The target is the bacterial large ribosomal RNA subunit accumulation protein YceD.

Target sequence: MQAPPFSNKINLWQLAEKRGRLDGELALAALPRLGALNRAEGAVEIALATGVDERGVRFIRGQLKAQVELVCQRCLGPLPLRLAVPVSLGLIRAEAEAAGLPEAYDPLLVADEGARVADWVEDELLLALPQIPRHEDRRDCEANGYRAPGDEASRAERRRPFAGLASLLSDSKRSA

Starting minibinder sequence: MSEAAERFIRSFIRAANEAEELAEKVSEEDRREFERIVDQLMRLIEYVLKNELSSEERARYINILLRLLHRLRKIARAS

Here is the predicted structure of the unmutated complex.
Amino acid sequence: MQAPPFSNKINLWQLAEKRGRLDGELALAALPRLGALNRAEGAVEIALATGVDERGVRFIRGQLKAQVELVCQRCLGPLPLRLAVPVSLGLIRAEAEAAGLPEAYDPLLVADEGARVADWVEDELLLALPQIPRHEDRRDCEANGYRAPGDEASRAERRRPFAGLASLLSDSKRSA
Amino acid sequence: MSEAAERFIRSFIRAANEAEELAEKVSEEDRREFERIVDQLMRLIEYVLKNELSSEERARYINILLRLLHRLRKIARAS
């Protein structure tokens, strides 16, 4: 059986010390979460450099590119998206170190045993997806036969995003 | 529940509380982007509360949590 590329754990600390690169392609079908959302064949283009900056931060910088096809949540038709995700990650060993990381980096917590590049690449792509995927131009939905029911916008103003948190915690089941 | 699983859940509860406190500091100009990230955080919290996760999965979701918090803090500081 052939393992997908980027699926083995690697020592990112050592890679950054050597200023190595992460270049290649990773099939979208090999990504368990993004692959389940994507309806077209394709790959993620990975073009990342690693290194150590002047402050001693081990970093990963570059870009991820992918073309995915999601389902538009307005019309339920195909929604192609081109993702071009800038990456600027600073490696940390413990959660508490995130507060000391320079603002230019997002934290990436890496255990001593290493990390699978595919895992955090998938995370970056998932974080870049729109929360509610839909065609930007409503006319693309209407070309698929969609008709808005009289009004064009259904957007919550002044939401209270935390109102349900206590309810979610209390809904945790005490199952054996 | 294991001690590690309890710590994992507490990290998410703390993150939600911090995000709520940060929301008071966010300018109207930045609120749309801030709320987008909060919605990502709330979806993640719902998922982790409703599913039993392996230690490997918990480590992955802690990483996502850290990135979401970092971005929320960055917006709040800029406001």
């Amino acid at each position: 059986m052939q393992a997908p590329p980027f699926s083995n754990k690697i020592n990112l600390w050592q890679l950054a010390e050597k200023r190595g690169r992460l270049d290649g392609e990773l099939a979208l079908a090999a990504l368990p979460r993004l692959g389940a959302l994507n309806r077209a064949e394709g790959a993620v283009e990975i073009a990342l450099a690693t290194g150590v900056d002047e402050r001693g931060v081990r970093f990963i910088r570059g870009q991820l590119k992918a073309q995915v096809e999601l389902v538009c949540q307005r019309c339920l038709g195909p929604l192609p998206l081109r993702l071009a995700v800038p990456v600027s990650l600073g490696l940390i060993r413990a959660e508490a170190e995130a507060a000391g990381l320079p603002e230019a980096y997002d934290p990436l917590l890496v255990a001593d045993e290493g990390a699978r590049v595919a895992d955090w690449v998938e995370d970056e792509l998932l974080l870049a997806l729109p929360q509610i995927p839909r065609h930007e131009d409503r006319r693309d939905c209407e070309a698929n036969g969609y008709r808005a029911p009289g009004d064009e916008a259904s957007r919550a103003e002044r939401r209270r995003p935390f109102a349900g948190l206590a309810s979610l915690l209390s809904d945790s089941k005490r199952s054996a | 529940m294991s001690e590690a699983a309890e710590r994992f859940i507490r990290s998410f509860i703390r993150a939600a509380n911090e995000a709520e406190e940060l929301a008071e500091k966010v300018s109207e100009e930045d609120r749309r982007e801030f709320e987008r990230i909060v919605d990502q955080l709330m979806r993640l919290i719902e998922y982790v509360l409703k599913n039993e996760l392996s230690s490997e999965e918990r480590a992955r979701y802690i990483n996502i949590l850290l990135r979401l918090l970092h971005r929320l803090r960055k917006i709040a500081r800029a406001s």

Every structure here is predicted, and every binding outcome is inferred from those predictions, with nothing measured.

## Step 1: Leu66→Ala

We begin on the binder's third helix with Leu66→Ala, and predicted affinity falls sharply. Leucine rests against the target's Glu95 and Leu109, whereas with alanine the binder finds no reliable placement. A methyl group probably cannot fill the space that leucine fits. The starting design remains our incumbent, the best so far.

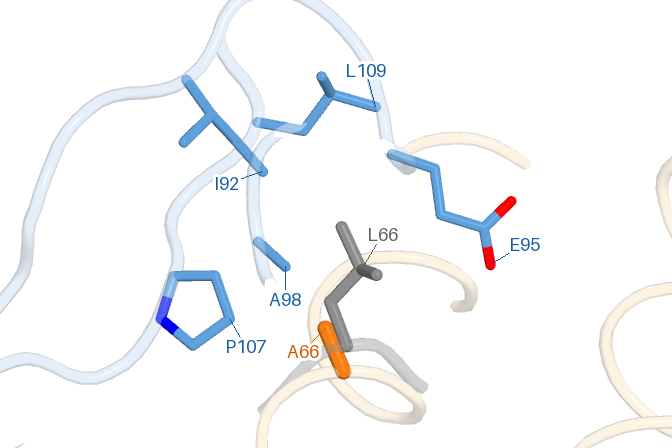
Leu66→Ala, with the old side chain gray, the new one orange, and target residues including Glu95 and Leu109 blue. Here and below, any dashes link polar atoms that lie close in one sampled model; the discussion ignores those that don't recur across predictions.

## Step 2: Asn63→Leu

One turn back, Asn63→Leu ranks far lower than the incumbent. Asparagine both touches the target's Leu109 and hydrogen-bonds to its backbone. Leucine is similar in size, but its side chain cannot form that bond, which may be why no convincing complex emerges.

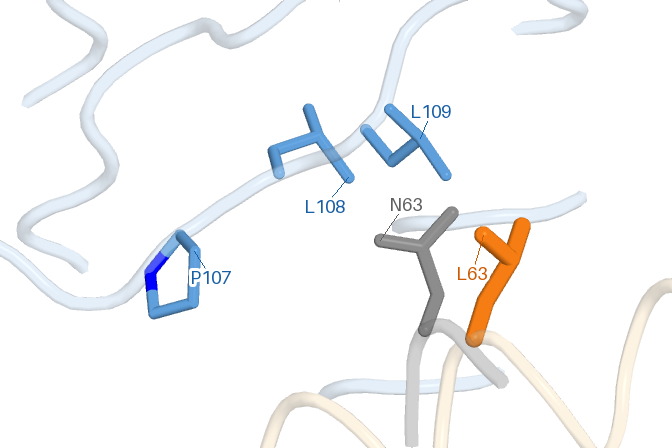
Asn63→Leu beside the target's Pro107, Leu108 and Leu109.

## Step 3: Met42→Ile

On the binder's second helix, Met42→Ile leaves predicted affinity about the same. Methionine lies against the target's Phe162 and Leu165, while isoleucine meets Pro161 instead. This looks like an even trade of hydrophobic contacts, and the incumbent stays.

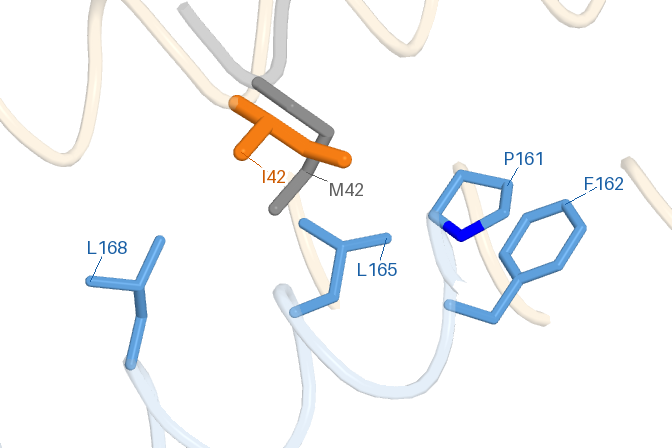
Met42→Ile near the target's Pro161, Phe162 and Leu165.

## Step 4: Ile64→Val

With Ile64→Val, on the third helix, predicted affinity rises. Isoleucine touches the target's Asp123, and valine, though smaller, touches Leu127 as well. Elsewhere, binder Arg67 gains packing against target Glu124, while binder Leu49 loses target Leu169. Removing a carbon may let this helix settle better against the target's helix. Val64 joins the incumbent.

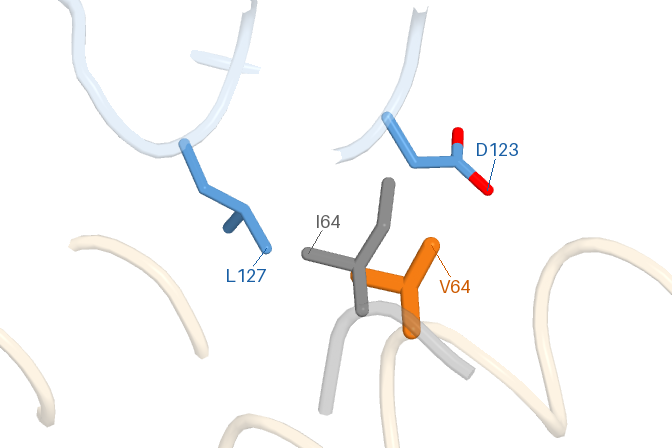
Ile64→Val with the target's Asp123 and Leu127.

## Step 5: Leu49→Val

Next comes Leu49→Val on the second helix, and it ranks about level. In the incumbent, this leucine has no consistent partner on the target. Valine meets the target's Leu168 and Ser172, but those contacts apparently add little, so we keep leucine.

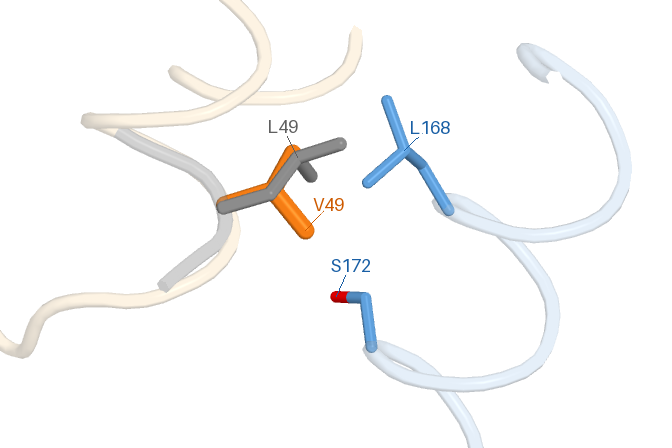
Leu49→Val near the target's Leu168 and Ser172, with the old binder superimposed on the new pose.

## Step 6: Leu41→Ile

Predicted affinity decreases steeply with Leu41→Ile, also on the second helix. Neither side chain holds a steady contact with the target, so direct contacts don't explain this. Yet the binder shifts: its Gln40 and Tyr61 lose hydrogen bonds to the target's Leu127 backbone and Arg33, respectively, and its Val64 leaves Leu127. Perhaps branching nearer the backbone disturbs the binder's own packing.

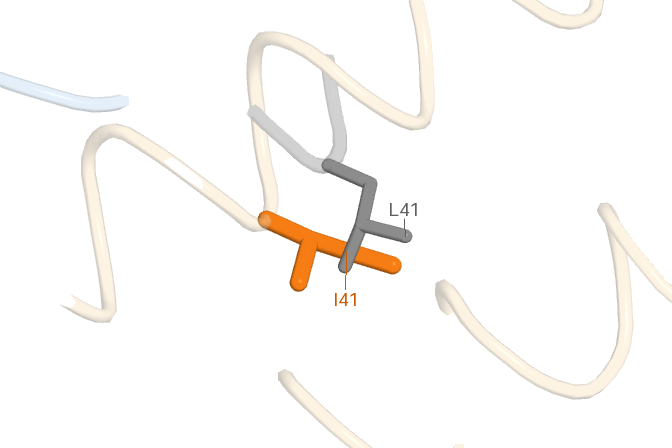
Leu41→Ile, with no target residue near enough to show.

## Step 7: Gln40→Ile

Next door, Gln40→Ile ranks lower. Glutamine leans on the target's Leu127 and hydrogen-bonds to its backbone. Isoleucine touches both Leu127 and Gln131 but gives up the bond, and the binder's Tyr61, Val64 and Arg67 lose contacts too. Nonpolar packing seems a poor substitute for this polar anchor.

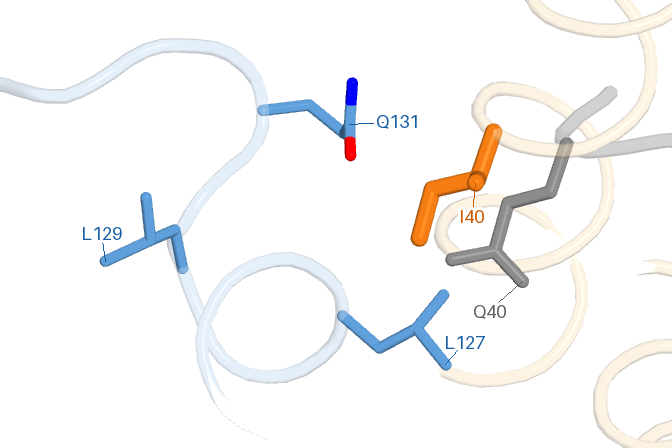
Gln40→Ile beside the target's Leu127, Leu129 and Gln131.

## Step 8: Met42→Val

We return to binder position 42 with Met42→Val, and predicted affinity holds steady. In the current incumbent, methionine only grazes the target's Leu165. Valine sits more fully against it, while binder Arg67 loses its packing on target Glu124. The position appears to tolerate several hydrophobic shapes, and methionine stays.

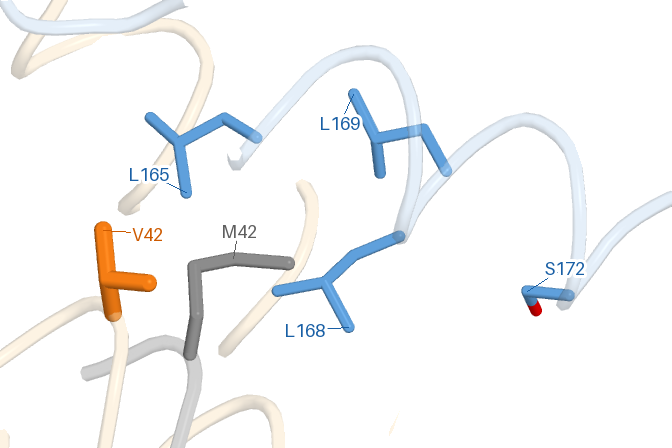
Met42→Val near the target's Leu165, Leu168 and Leu169.

## Step 9: Leu44→Val

Still on the second helix, Leu44→Val ranks about the same as the incumbent. Neither residue engages the target consistently. Binder Val64 loses its contact with target Leu127, which suggests that this contact alone doesn't decide the ranking. The mutation is not carried forward.

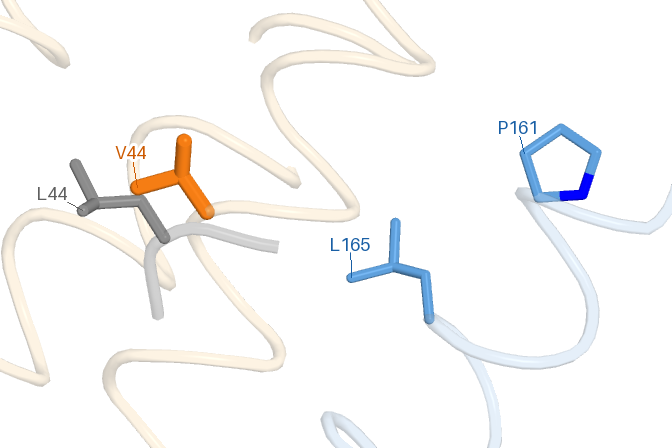
Leu44→Val with the target's Pro161 and Leu165.

## Step 10: Arg67→Glu

Arg67→Glu reverses a charge on the third helix, and predicted affinity falls a long way. Arginine forms salt bridges with the target's Asp123 and Glu124 and lies along Asp106 and Pro107. Glutamate touches the target's Asp106 and Leu127, but brings negative charge close to Asp106 and Glu124. The likely cause is attraction turning into repulsion within an acidic patch.

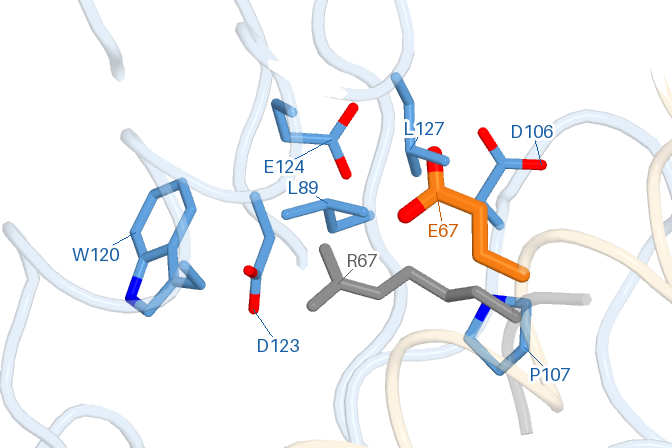
Arg67→Glu among target residues including Asp106, Asp123 and Glu124.

## Step 11: Gln40→Leu

Back on the second helix, predicted affinity decreases with Gln40→Leu. Glutamine's packing and backbone hydrogen bond at target Leu127 give way to a faint touch on target Gln131. The binder shifts, and its Tyr61 and Val64 again lose contacts. Both leucine and isoleucine now point to the value of a side chain that can hydrogen-bond here.

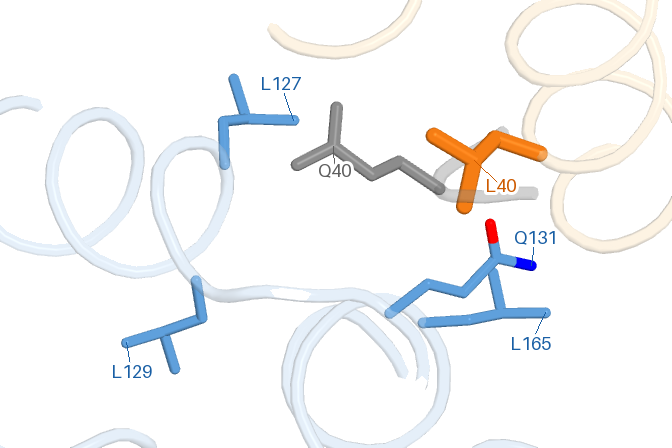
Gln40→Leu near the target's Leu127, Leu129 and Gln131.

## Step 12: Glu20→Ser

On the binder's first helix, Glu20→Ser leaves the ranking essentially unchanged. Glutamate has no stable target contact in the incumbent, and serine merely brushes the target's Phe162 and Leu165. Little seems to be gained or lost, and we retain glutamate.

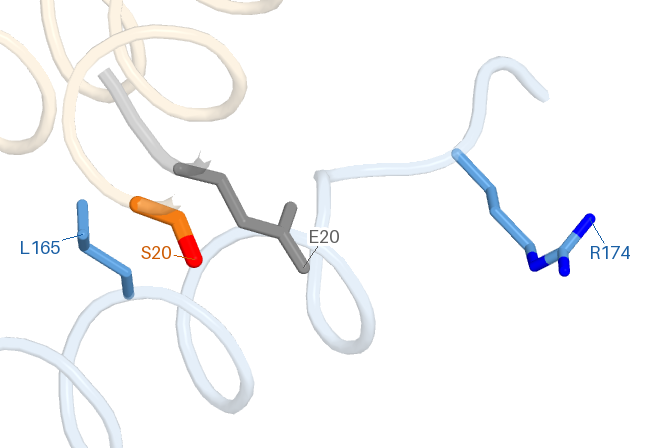
Glu20→Ser with the target's Leu165 and Arg174.

## Step 13: Leu66→Trp

Leu66→Trp, on the third helix, ranks much lower. Tryptophan keeps leucine's contact with target Glu95, adds a hydrogen bond to it, and reaches Ile92 and Pro107, but gives up Leu109. Other contacts rearrange: binder Glu56 gains a salt bridge to target Lys9, while binder Ile62 and Arg67 lose packing on target Glu95 and Asp106, respectively. New contacts, then, need not mean a better fit. Taken with alanine, this suggests a site suited to a medium-sized side chain.

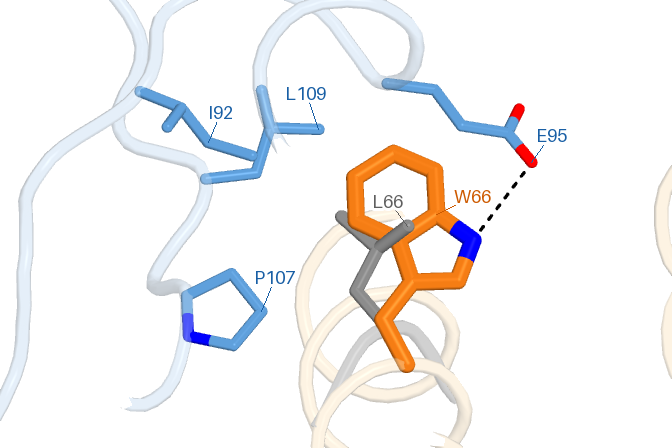
Leu66→Trp beside the target's Ile92, Glu95, Pro107 and Leu109.

## Step 14: Leu68→Val

Two residues along, Leu68→Val increases predicted affinity. Both side chains touch the target's Leu127, so the contact changes lie elsewhere. Binder Arg60 gains a hydrogen bond to the target's Asp119 backbone, a salt bridge with Glu122 and packing against Asp123, although binder Arg67 loses its bridge to Asp123. As at position 64, a shorter side chain may let the helix seat better. The incumbent now carries Val64 and Val68.

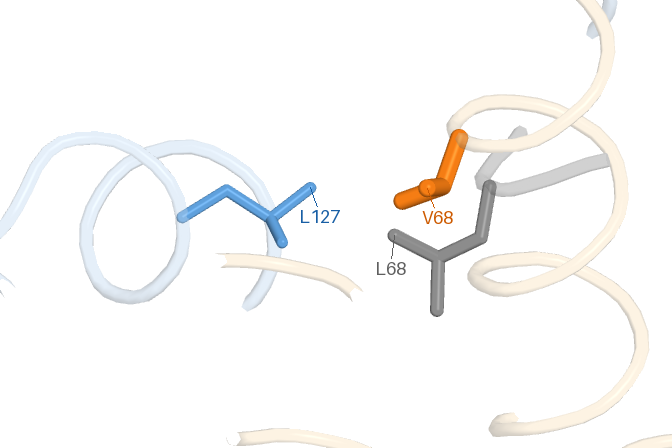
Leu68→Val next to the target's Leu127.

## Step 15: Asp39→Arg

On the second helix, predicted affinity falls with Asp39→Arg. Like aspartate, arginine rests on the target's Gln131, and a backbone hydrogen bond to that residue appears. However, its positive charge lands near the target's Arg158, and amid other packing changes binder Met42 loses target Leu165. Repulsion plausibly outweighs the new bond, and the incumbent stands.

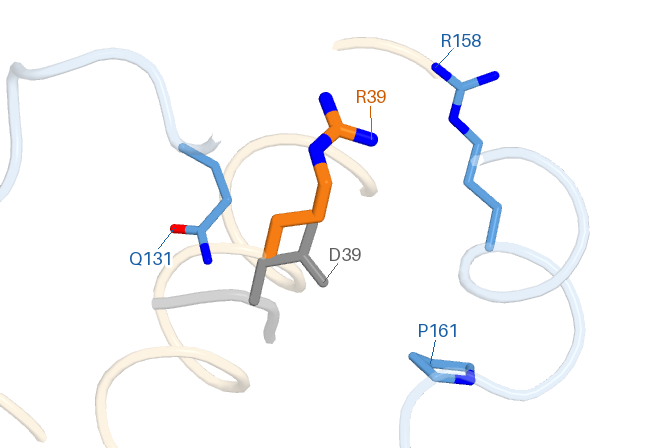
Asp39→Arg near the target's Gln131, Arg158 and Pro161.

## Step 16: Asp39→Phe

At the same position, Asp39→Phe ranks higher. Phenylalanine keeps aspartate's contact with target Gln131, offering a broad surface without arginine's charge. Binder Arg36 gains packing on target Ala128 and a hydrogen bond to the Leu129 backbone, and binder Ala16 replaces Ala19 against target Phe162. These changes may outweigh the losses, as binder Glu35 leaves target Pro161 and binder Gln40 releases the target's Leu127 backbone. Gln40 still has a backbone partner in the resulting complex, target Leu129. We keep Phe39.

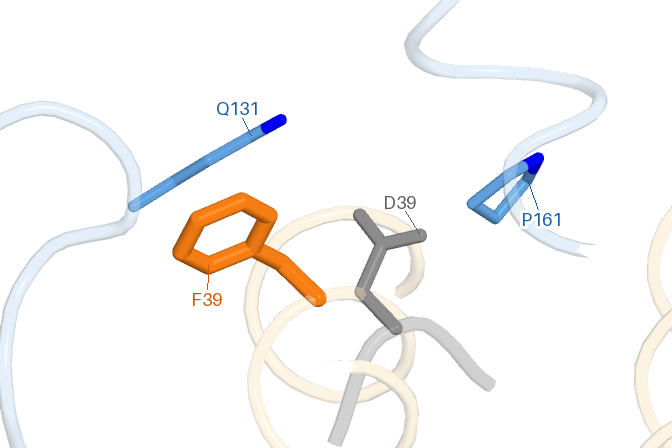
Asp39→Phe with the target's Gln131 and Pro161.

## What YceD wants from a binder

The best design combines Asp39→Phe, Ile64→Val and Leu68→Val, and its predicted affinity is far higher than the starting design's.

Final sequence: MSEAAERFIRSFIRAANEAEELAEKVSEEDRREFERIVFQLMRLIEYVLKNELSSEERARYINVLLRVLHRLRKIARAS

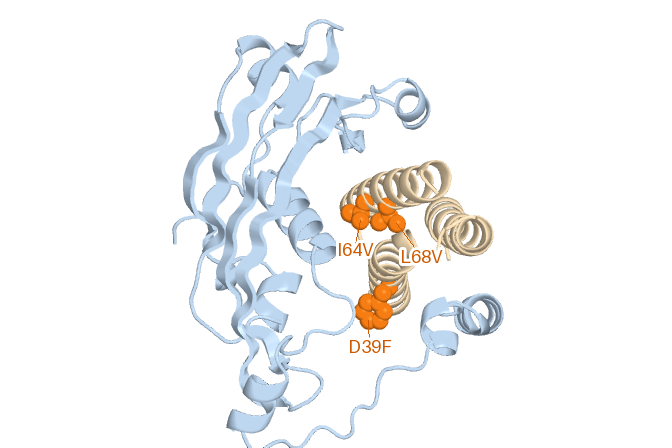
The final complex, with the target pale blue, the binder pale orange, and the mutated side chains Phe39, Val64 and Val68 as orange spheres.

On the binder's third helix, the predictions favor positive charge facing the target's acidic surface. Arg60 pairs with target Asp119, Glu122 and Asp123, while Arg67, Arg71 and Lys74 cover target Asp106 and Glu124, though only Arg67 is tested by mutation. They also favor careful sizing, with leucine at 66 and small valines at 64 and 68 against target Leu127.

Amide side chains at binder positions 40 and 63 are preferred, probably because they hydrogen-bond to the target's backbone. On the second helix, the predictions favor an uncharged aromatic ring at 39 and leucine at 41. Binder positions 42 and 49 face the target's hydrophobic stretch from Pro161 to Leu169 and accept the other aliphatic residues tried.

What the predictions warn against is negative charge at binder position 67, positive charge at 39, aliphatic replacements at 40 or 63, isoleucine at 41, and a side chain much smaller or larger than leucine at 66.